# A nanobody against a helix and sheet of a Cas6b protein

The surface this nanobody covers lies where a helix meets a pair of strands on its target, a Cas6b C-terminal domain-containing protein from Bacteroidota. Hydrophobic side chains line the middle of the patch, with charged residues at one end and a tryptophan-bearing loop at the other. All structures and binding outcomes described here come from a model, and none has been measured.

Target sequence: MKKLRLLSVSFDSHLQPWDLPKFRGAVARKVGLEHEWFHNHDNSEASPDPSKGGEMGDGENTPFGAGAGKPRYHHRYPLIQYKIDTHGRQMRPMLLCLDDCIEEAHHFFSQADWSLRIGDQVHDMRIARLHVDQINLNVWEQPFTYRLHKWRALNSENFKEWQQMDGLAEKYAFLENILAANILSFARGVGWTLDKRFEVKITRLQKEEWVSFKRIKVLAFTVEFKVNISLPEYIGLGQGAGEGFGVVRRQSIPNKNQRPE

Starting nanobody: EVQLVESGGGLVQAGGSLRLFCAASGFTFSDYSMAWLRQAPGKRREWVAMILKNGYAFYADSVKDRFTISRDNAKNTVSLQMNSLKPEDTAIYFCAAARRLAFLSSDLYEHWGQGTQVTVSS

Folding the sequences together gives this model.
Amino acid sequence: MKKLRLLSVSFDSHLQPWDLPKFRGAVARKVGLEHEWFHNHDNSEASPDPSKGGEMGDGENTPFGAGAGKPRYHHRYPLIQYKIDTHGRQMRPMLLCLDDCIEEAHHFFSQADWSLRIGDQVHDMRIARLHVDQINLNVWEQPFTYRLHKWRALNSENFKEWQQMDGLAEKYAFLENILAANILSFARGVGWTLDKRFEVKITRLQKEEWVSFKRIKVLAFTVEFKVNISLPEYIGLGQGAGEGFGVVRRQSIPNKNQRPE
Amino acid sequence: EVQLVESGGGLVQAGGSLRLFCAASGFTFSDYSMAWLRQAPGKRREWVAMILKNGYAFYADSVKDRFTISRDNAKNTVSLQMNSLKPEDTAIYFCAAARRLAFLSSDLYEHWGQGTQVTVSS
């Protein structure tokens, strides 16, 4: 069992999901380049090859032309994530911080001026909602049901393999293996060593769509799935986990008898 | 020697008000965020409020709009104004200091007071 510390802050502003990269950029500029947890992550960690057991990318998927000193690569799960909070049918920019990166959020909140330029507008980032929690991560006896929004499951190699599959059962098993690997990447990222096996079951493939990311189109899935792990709401899984892709939403209330001691 | 000394606790009727004070010495007060935490009998310690060195204040949902944290860097004090008190607010209240956001993370509070009792009668 892992006790995961969580801070989520929703700001009293309006932001569309396609503006999340601009939100991240504005926050990163405000806090400075030395605060690396606020900056863009390497995409290679987010789409492990399931046949190779959740590998870390050797190819260093940094865009060509990065500065001479090379930005530090994050081959690990993003502990600072940029989301849209949809509570109350609002669309608020949200900062999600996990474990030790809660203290990193200090670098933003200690600023004298929280205003951010996002696109053509200046946003006066007042706090609308604040949530501080400690969540018990465990492998439970009963599964929970989740929806995973705009899940970027596939890298270029997995996409080629996906295109060659004919059977629906084979396709579901392939995606389940990738999702299991993405959950393991989350567990490693938060320092949780699992002592039990868990099972992932995709119960519905609701959507398969092409989405724009960094001037290319990538395939993304919206799925319902079951897993006997208590995943935190709003965390990202897969590629772009820190920038609003692969967003976990709960579809059921956990059984009270499954609470840890 | 570092000290945080709470005062202002006591017995009050539901709906009443109290003001807690915390006097700090032995460290550079203006470099720290200050917090109030509380612990009721048989319950886990909970975070109540925090005020950053820049003066911005954060509140737990259970006390938002009823409690106000403030600091005076010239006097090295932090205070907690508690209005509309409820029996659920009965607890020992602790003053604590951290260099960063700490909230529920007890390990990040470098300095603690001994606490002051607040009792709210129904």

Residues are numbered sequentially along each chain, not by an antibody scheme. The binder's CDR2 region lies against target Phe109 and Trp114, while its CDR3 spans the helix around Glu103 and His106 and the strands carrying Arg5, Leu7 and Val132. Each trial edits the running best, initially the starting design, and is compared with it.

## CDR3 between the helix and the strands

Trial 1 combines L101F and S105E. Binder Leu101 rests against target Ala105 and His106, and binder Ser105 hydrogen-bonds to target Arg5. Computed binding goes down sharply, and both edits are discarded. The model cannot place the variant reliably, so there are no new contacts to read. A rigid ring may fit poorly against the helix, or the glutamate may be repelled by target Glu103, but the two effects cannot be separated.

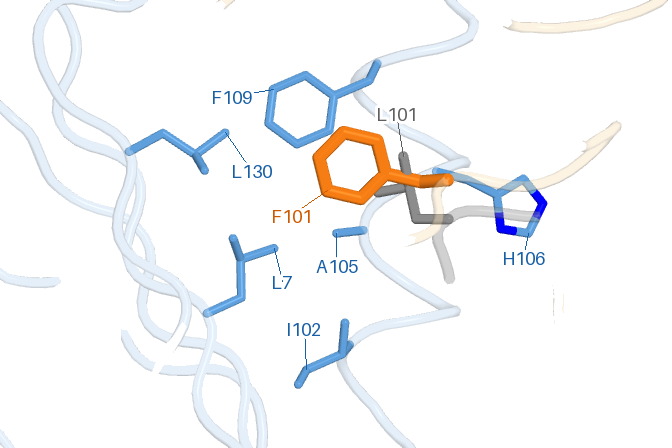
L101F near target Ala105, His106 and Phe109, with the old side chain in gray, the new one in orange and target residues in blue. The close-ups each come from a single predicted structure, whose polar contacts are dashed; only those that persist from model to model count as bonds in the text.

Trial 2 makes the single edit R100D, at a binder arginine that lies against target Glu103 and His106. The variant is far less likely to bind, by the model, and Arg100 stays. No dependable complex emerges. The edit shortens the side chain and reverses its charge beside a target glutamate, so repulsion and lost reach are both plausible causes.

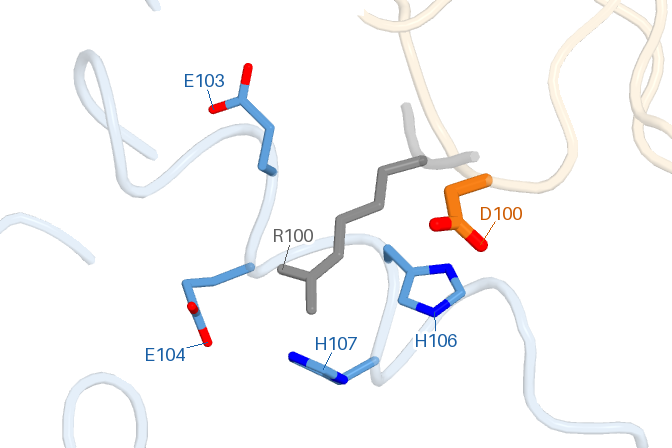
R100D beside target Glu103, Glu104, His106 and His107.

Trial 3 tries L101I alone, changing the binder leucine that touches target Ala105 and His106. The modelled interface deteriorates badly, and the leucine is retained. The variant's position on the target is uncertain. Isoleucine matches leucine in size and is similarly hydrophobic, but it branches closer to the backbone, which suggests that shape matters here, either for packing or for the conformation of CDR3.

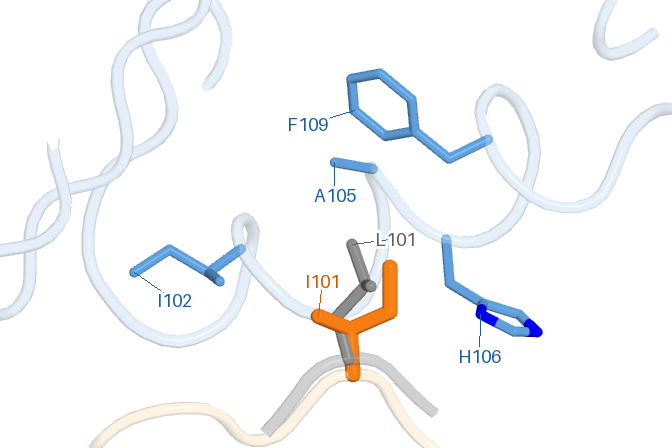
L101I laid onto the earlier design's pose, with target Ile102, Ala105, His106 and Phe109.

Trial 4 introduces F103M where the binder's ring meets Leu7 and Val132 on the target strands. Computed binding drops a long way, so the edit is set aside. With no trustworthy placement to inspect, the reason can only be inferred: a flexible methionine may not fill the space that a broad, flat ring does.

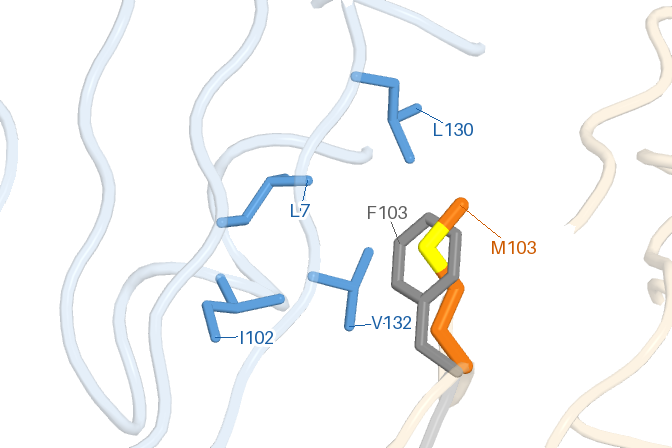
F103M superimposed on the earlier design's pose, among target Leu7, Ile102, Leu130 and Val132.

## The tryptophan loop and the hydrophobic centre

Trial 5 pairs Y56I with F103H. Binder Tyr56, in CDR2, leans on target Trp114, and binder Phe103 touches target Leu7 and Val132. By the model, this design is much less likely to bind, and neither edit is kept. It finds no well-defined position. A polar histidine probably suits the hydrophobic strands poorly, although Ile56 may contribute to the loss.

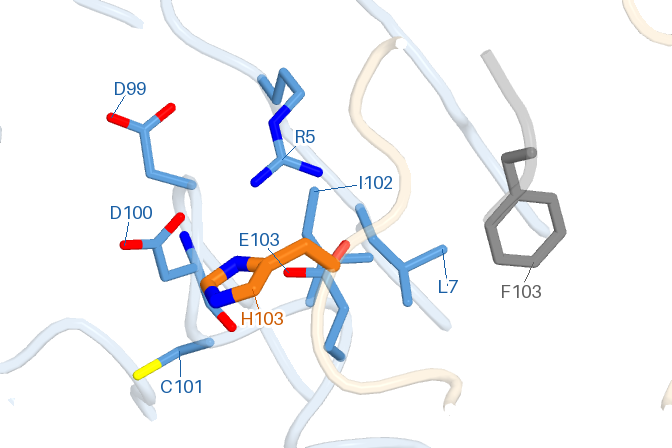
F103H laid onto the earlier design's pose, near target Arg5, Leu7, Ile102 and Glu103.

Trial 6 makes Y56K, replacing the same binder tyrosine beside target Trp114. The modelled interface improves, and this variant becomes the running best. Lys56 still lies against the tryptophan. Elsewhere, the backbone of binder Leu101 gains a hydrogen bond to target His106, binder Ser105 gains one to target Glu103, and binder Leu104 loses contact with target Asp133. Lysine can lay its carbon chain along an indole ring and offer its charge to the ring's face. That may explain the gain, though the adjustments in CDR3 could matter too.

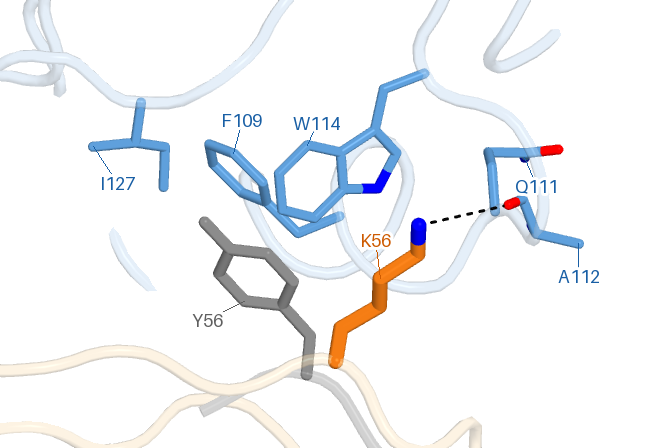
Y56K with target Trp114 and nearby Phe109, Gln111, Ala112 and Ile127.

Trial 7 applies R100N and F103L to the Lys56 design. Binder Arg100 touches target Glu103 and His106, and binder Phe103 now meets target Leu130 as well as Leu7 and Val132. Computed binding falls steeply, leaving the running best unchanged. The predicted arrangement is too doubtful to interpret. Losing a positive charge at one position and a ring at the other could each be costly, in line with trials 2 and 4.

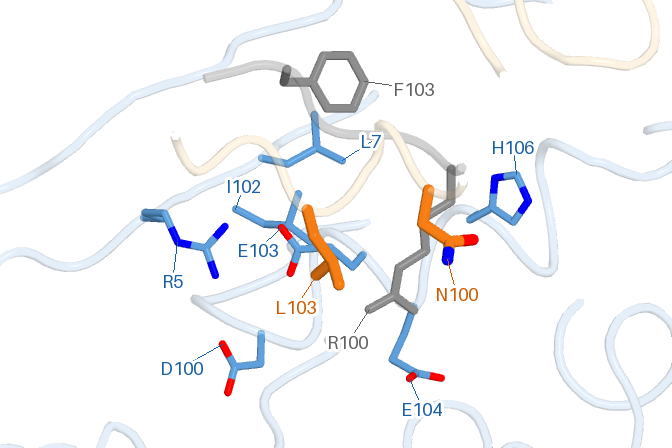
R100N and F103L overlaid on the earlier design's pose, with target Leu7, Ile102, Glu103 and His106.

Trial 8 combines F58M and F103H. Binder Phe58 nestles among target Phe109, Trp114, Ile127 and Leu130, while binder Phe103 covers target Leu7, Leu130 and Val132. The modelled interface deteriorates severely, and both phenylalanines stay. The model settles on no clear binding mode. Both rings touch target Leu130, so they may form one continuous hydrophobic contact, but this trial does not show how much Phe58 matters alone.

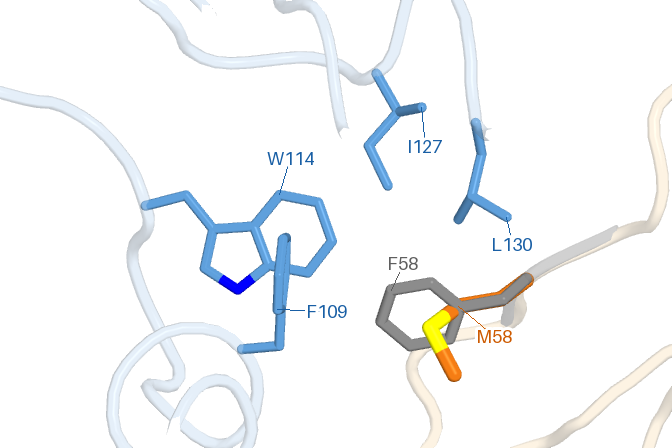
F58M laid onto the earlier design's pose, among target Phe109, Trp114, Ile127 and Leu130.

## The charged edge and the helix face

Trial 9 makes R100K and S105F. Binder Arg100 lies along target Glu103 and His106, and binder Ser105 hydrogen-bonds to target Arg5 and Glu103. Computed binding goes up, and both edits join Y56K in the running best.

Lys100 keeps the arginine's charge and its partners. Phe105 gives up the serine's hydrogen bonds and instead presses against target Arg5, Ile102, Val132 and Asp133. Binder Asp107 gains a salt bridge with target Arg5, while binder Leu101 loses its backbone hydrogen bond to target His106 and a contact with target Phe109. Hydrogen bonds at an interface edge compete with water, so burying more surface under a ring may be a profitable exchange. Because the edits arrive together, neither can be given the credit.

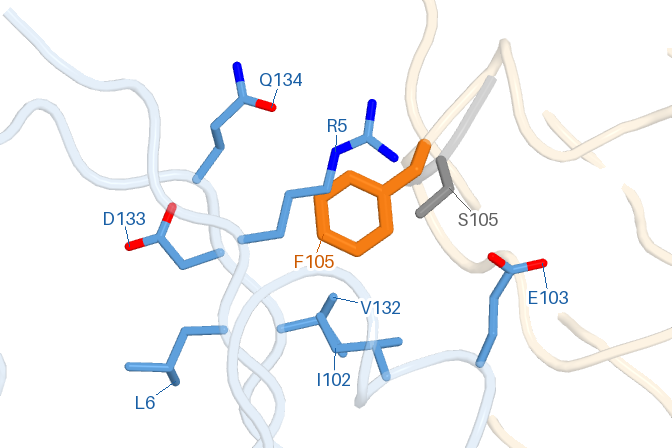
S105F among target Arg5, Ile102, Glu103, Val132 and Asp133.

Trial 10 pairs L52T with F105S. Binder Leu52 touches target Phe109, and binder Phe105 spans target Arg5, Ile102, Val132 and Asp133. The result is far less likely to bind, by the model, and is not carried forward. Thr52 only grazes Phe109, and Ser105 recovers its hydrogen bonds to target Arg5 and Glu103. Binder Asn54 loses its hydrogen bonds to the backbone of target Phe109 and Gln111 and trades packing against Ser110 for Ala112. Binder Trp47 reaches target Val132, and the binder's Leu101 backbone bonds to target His106 again. The smaller threonine may loosen CDR2 while the serine removes packing from CDR3.

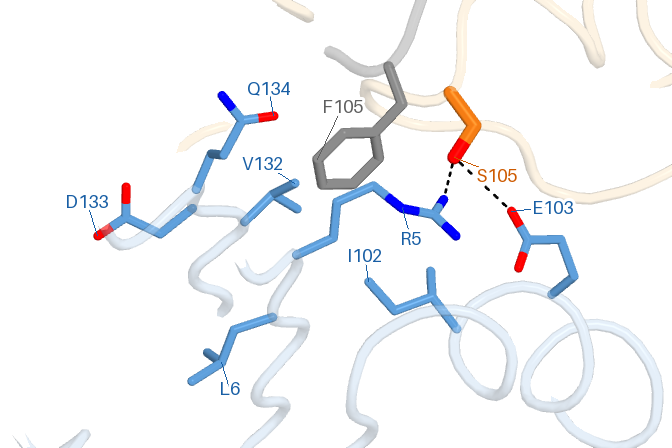
F105S beside target Arg5, Ile102, Glu103 and Val132.

Trial 11 tests L101Y alone, at the binder leucine facing target Ala105 and His106. The modelled interface deteriorates, and Leu101 remains. Tyr101 touches target His106 and Phe109 and forms a backbone hydrogen bond to Glu103, but no longer meets Ala105. Binder Lys56 gains packing and a hydrogen bond with target Ala112. Meanwhile, binder Asn54 loses its bond to target Gln111, and binder Lys100 and Leu108 come away from target His106 and Glu103, respectively. The larger side chain seems unable to sit where leucine does, and may displace its neighbours.

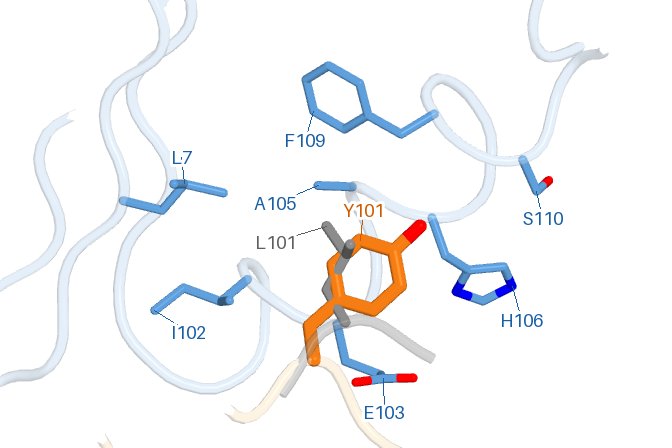
L101Y with target Glu103, Ala105, His106 and Phe109.

## CDR2 and CDR3 across the patch

Trial 12 combines N54L and F105Q. Binder Asn54 hydrogen-bonds to the backbone of target Phe109, Ser110 and Gln111, and binder Phe105 lies against target Arg5, Ile102, Val132 and Asp133. Computed binding goes down heavily, and both edits are dropped. Leu54 simply touches target Ala112. Gln105 retains only target Arg5, to which it hydrogen-bonds, and the salt bridge from binder Asp107 disappears. New contacts from binder Trp47 to target Val132 and from binder Leu101 to target Phe109 do not compensate. The end of a helix exposes backbone groups that an amide can satisfy and a leucine side chain cannot, so the loss probably involves both ends of the interface.

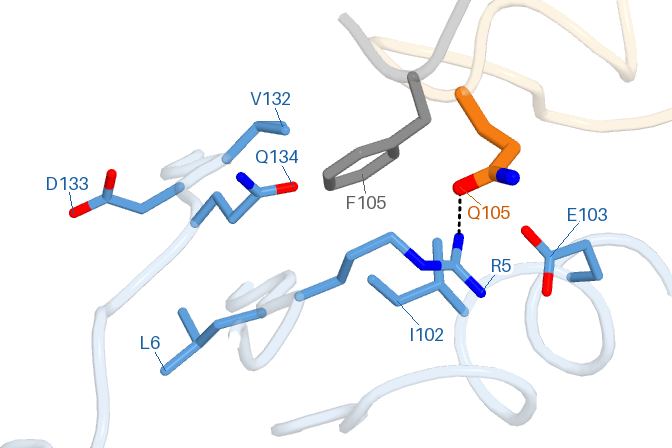
F105Q near target Arg5, Ile102, Val132 and Asp133.

Trial 13 makes F58D and L104M. In the running best, binder Phe58 contacts target Phe109, Ile127 and Leu130, and binder Leu104 rests on target Val132. By the model, the variant is much less likely to bind, so the running best stands. No reliable structure of the complex results. Placing a carboxylate among hydrophobic residues is the likelier cause, since it must shed water without gaining a partner, but the methionine's share is unknown.

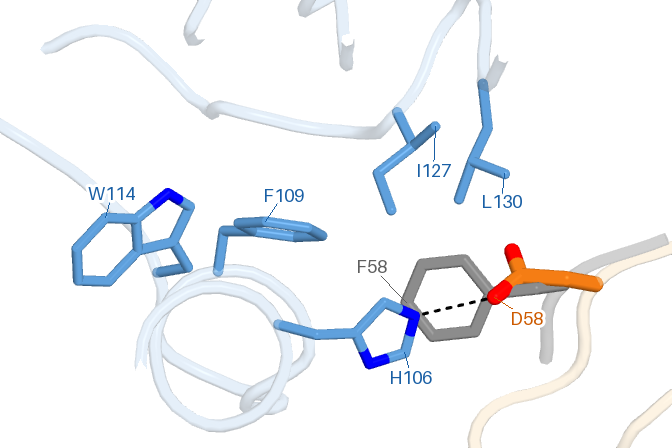
F58D facing target Phe109, Trp114, Ile127 and Leu130.

Trial 14 joins L101I with F105L. Binder Leu101 meets target Ala105 and His106, and binder Phe105 covers target Arg5, Ile102, Val132 and Asp133. The modelled interface deteriorates greatly, and neither edit is adopted. Ile101 touches target His106 and Phe109, with a backbone hydrogen bond to the histidine, but like the tyrosine it misses Ala105. Leu105 keeps target Arg5 and Ile102 without reaching Val132 or Asp133. Both side chains appear to fit less completely, although trial 3 suggests that L101I could account for much of the loss by itself.

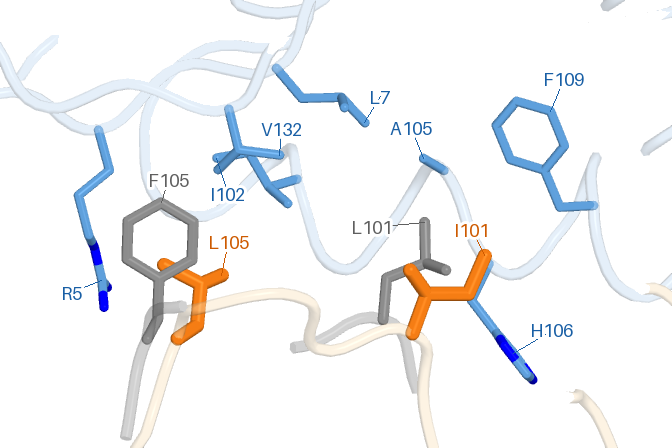
L101I and F105L with target Arg5, Ile102, Ala105, His106, Phe109 and Val132.

Trial 15 pairs L52S with F103D. Binder Leu52 sits against target Phe109, and binder Phe103 against target Leu7, Leu130 and Val132. Computed binding plunges, and the running best is unchanged. The model cannot say with confidence where this variant sits. Each edit puts a smaller, polar group against a hydrophobic surface, and either could be responsible.

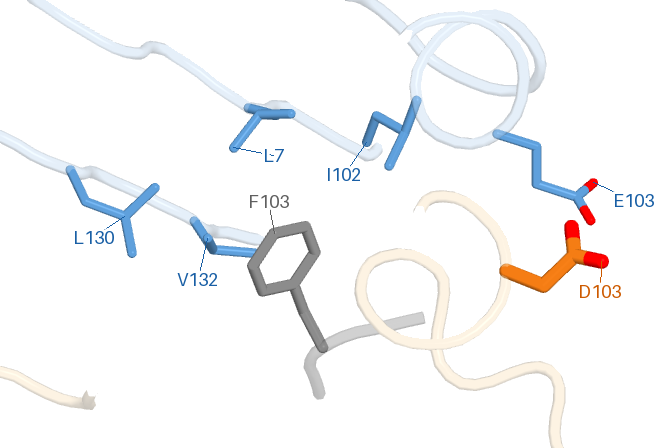
F103D laid onto the earlier design's pose, near target Leu7, Leu130 and Val132.

## The whole interface

The overall best is the design from trial 9, carrying Y56K, R100K and S105F. Its computed binding is far above that of the starting design, and its interface is predicted with confidence.

Final nanobody: EVQLVESGGGLVQAGGSLRLFCAASGFTFSDYSMAWLRQAPGKRREWVAMILKNGKAFYADSVKDRFTISRDNAKNTVSLQMNSLKPEDTAIYFCAAARKLAFLFSDLYEHWGQGTQVTVSS

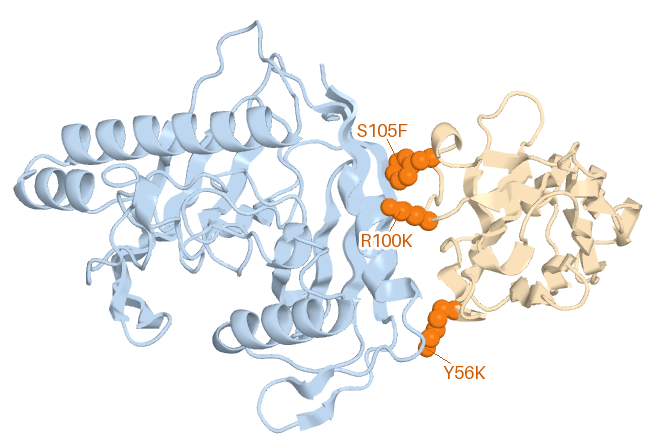
The final complex, with the target in pale blue, the binder in pale orange and the side chains that differ from the start as orange spheres.

The predictions favor a hydrophobic centre with closely matched shapes. The firmest evidence, from single edits, is for leucine at binder position 101, against target Ala105 and His106, and phenylalanine at binder position 103, over target Leu7, Leu130 and Val132. Binder Leu52, Phe58 and Leu104 extend this surface, though they are edited only in combinations.

Around that centre, the model prefers lysine to tyrosine at binder position 56, beside target Trp114, and a long, positive side chain at binder position 100, beside target Glu103. On the evidence of paired edits, it also favors an asparagine at binder position 54 to bond with the target backbone, and a phenylalanine at binder position 105 to bridge helix and strands, next to the salt bridge between binder Asp107 and target Arg5.

The predictions argue against a negative charge at binder position 100, small or polar groups in the hydrophobic centre, and aromatic rings at binder position 101. They also caution against treating hydrophobic residues as interchangeable, since swaps as mild as L101I and F103M sharply lower computed binding.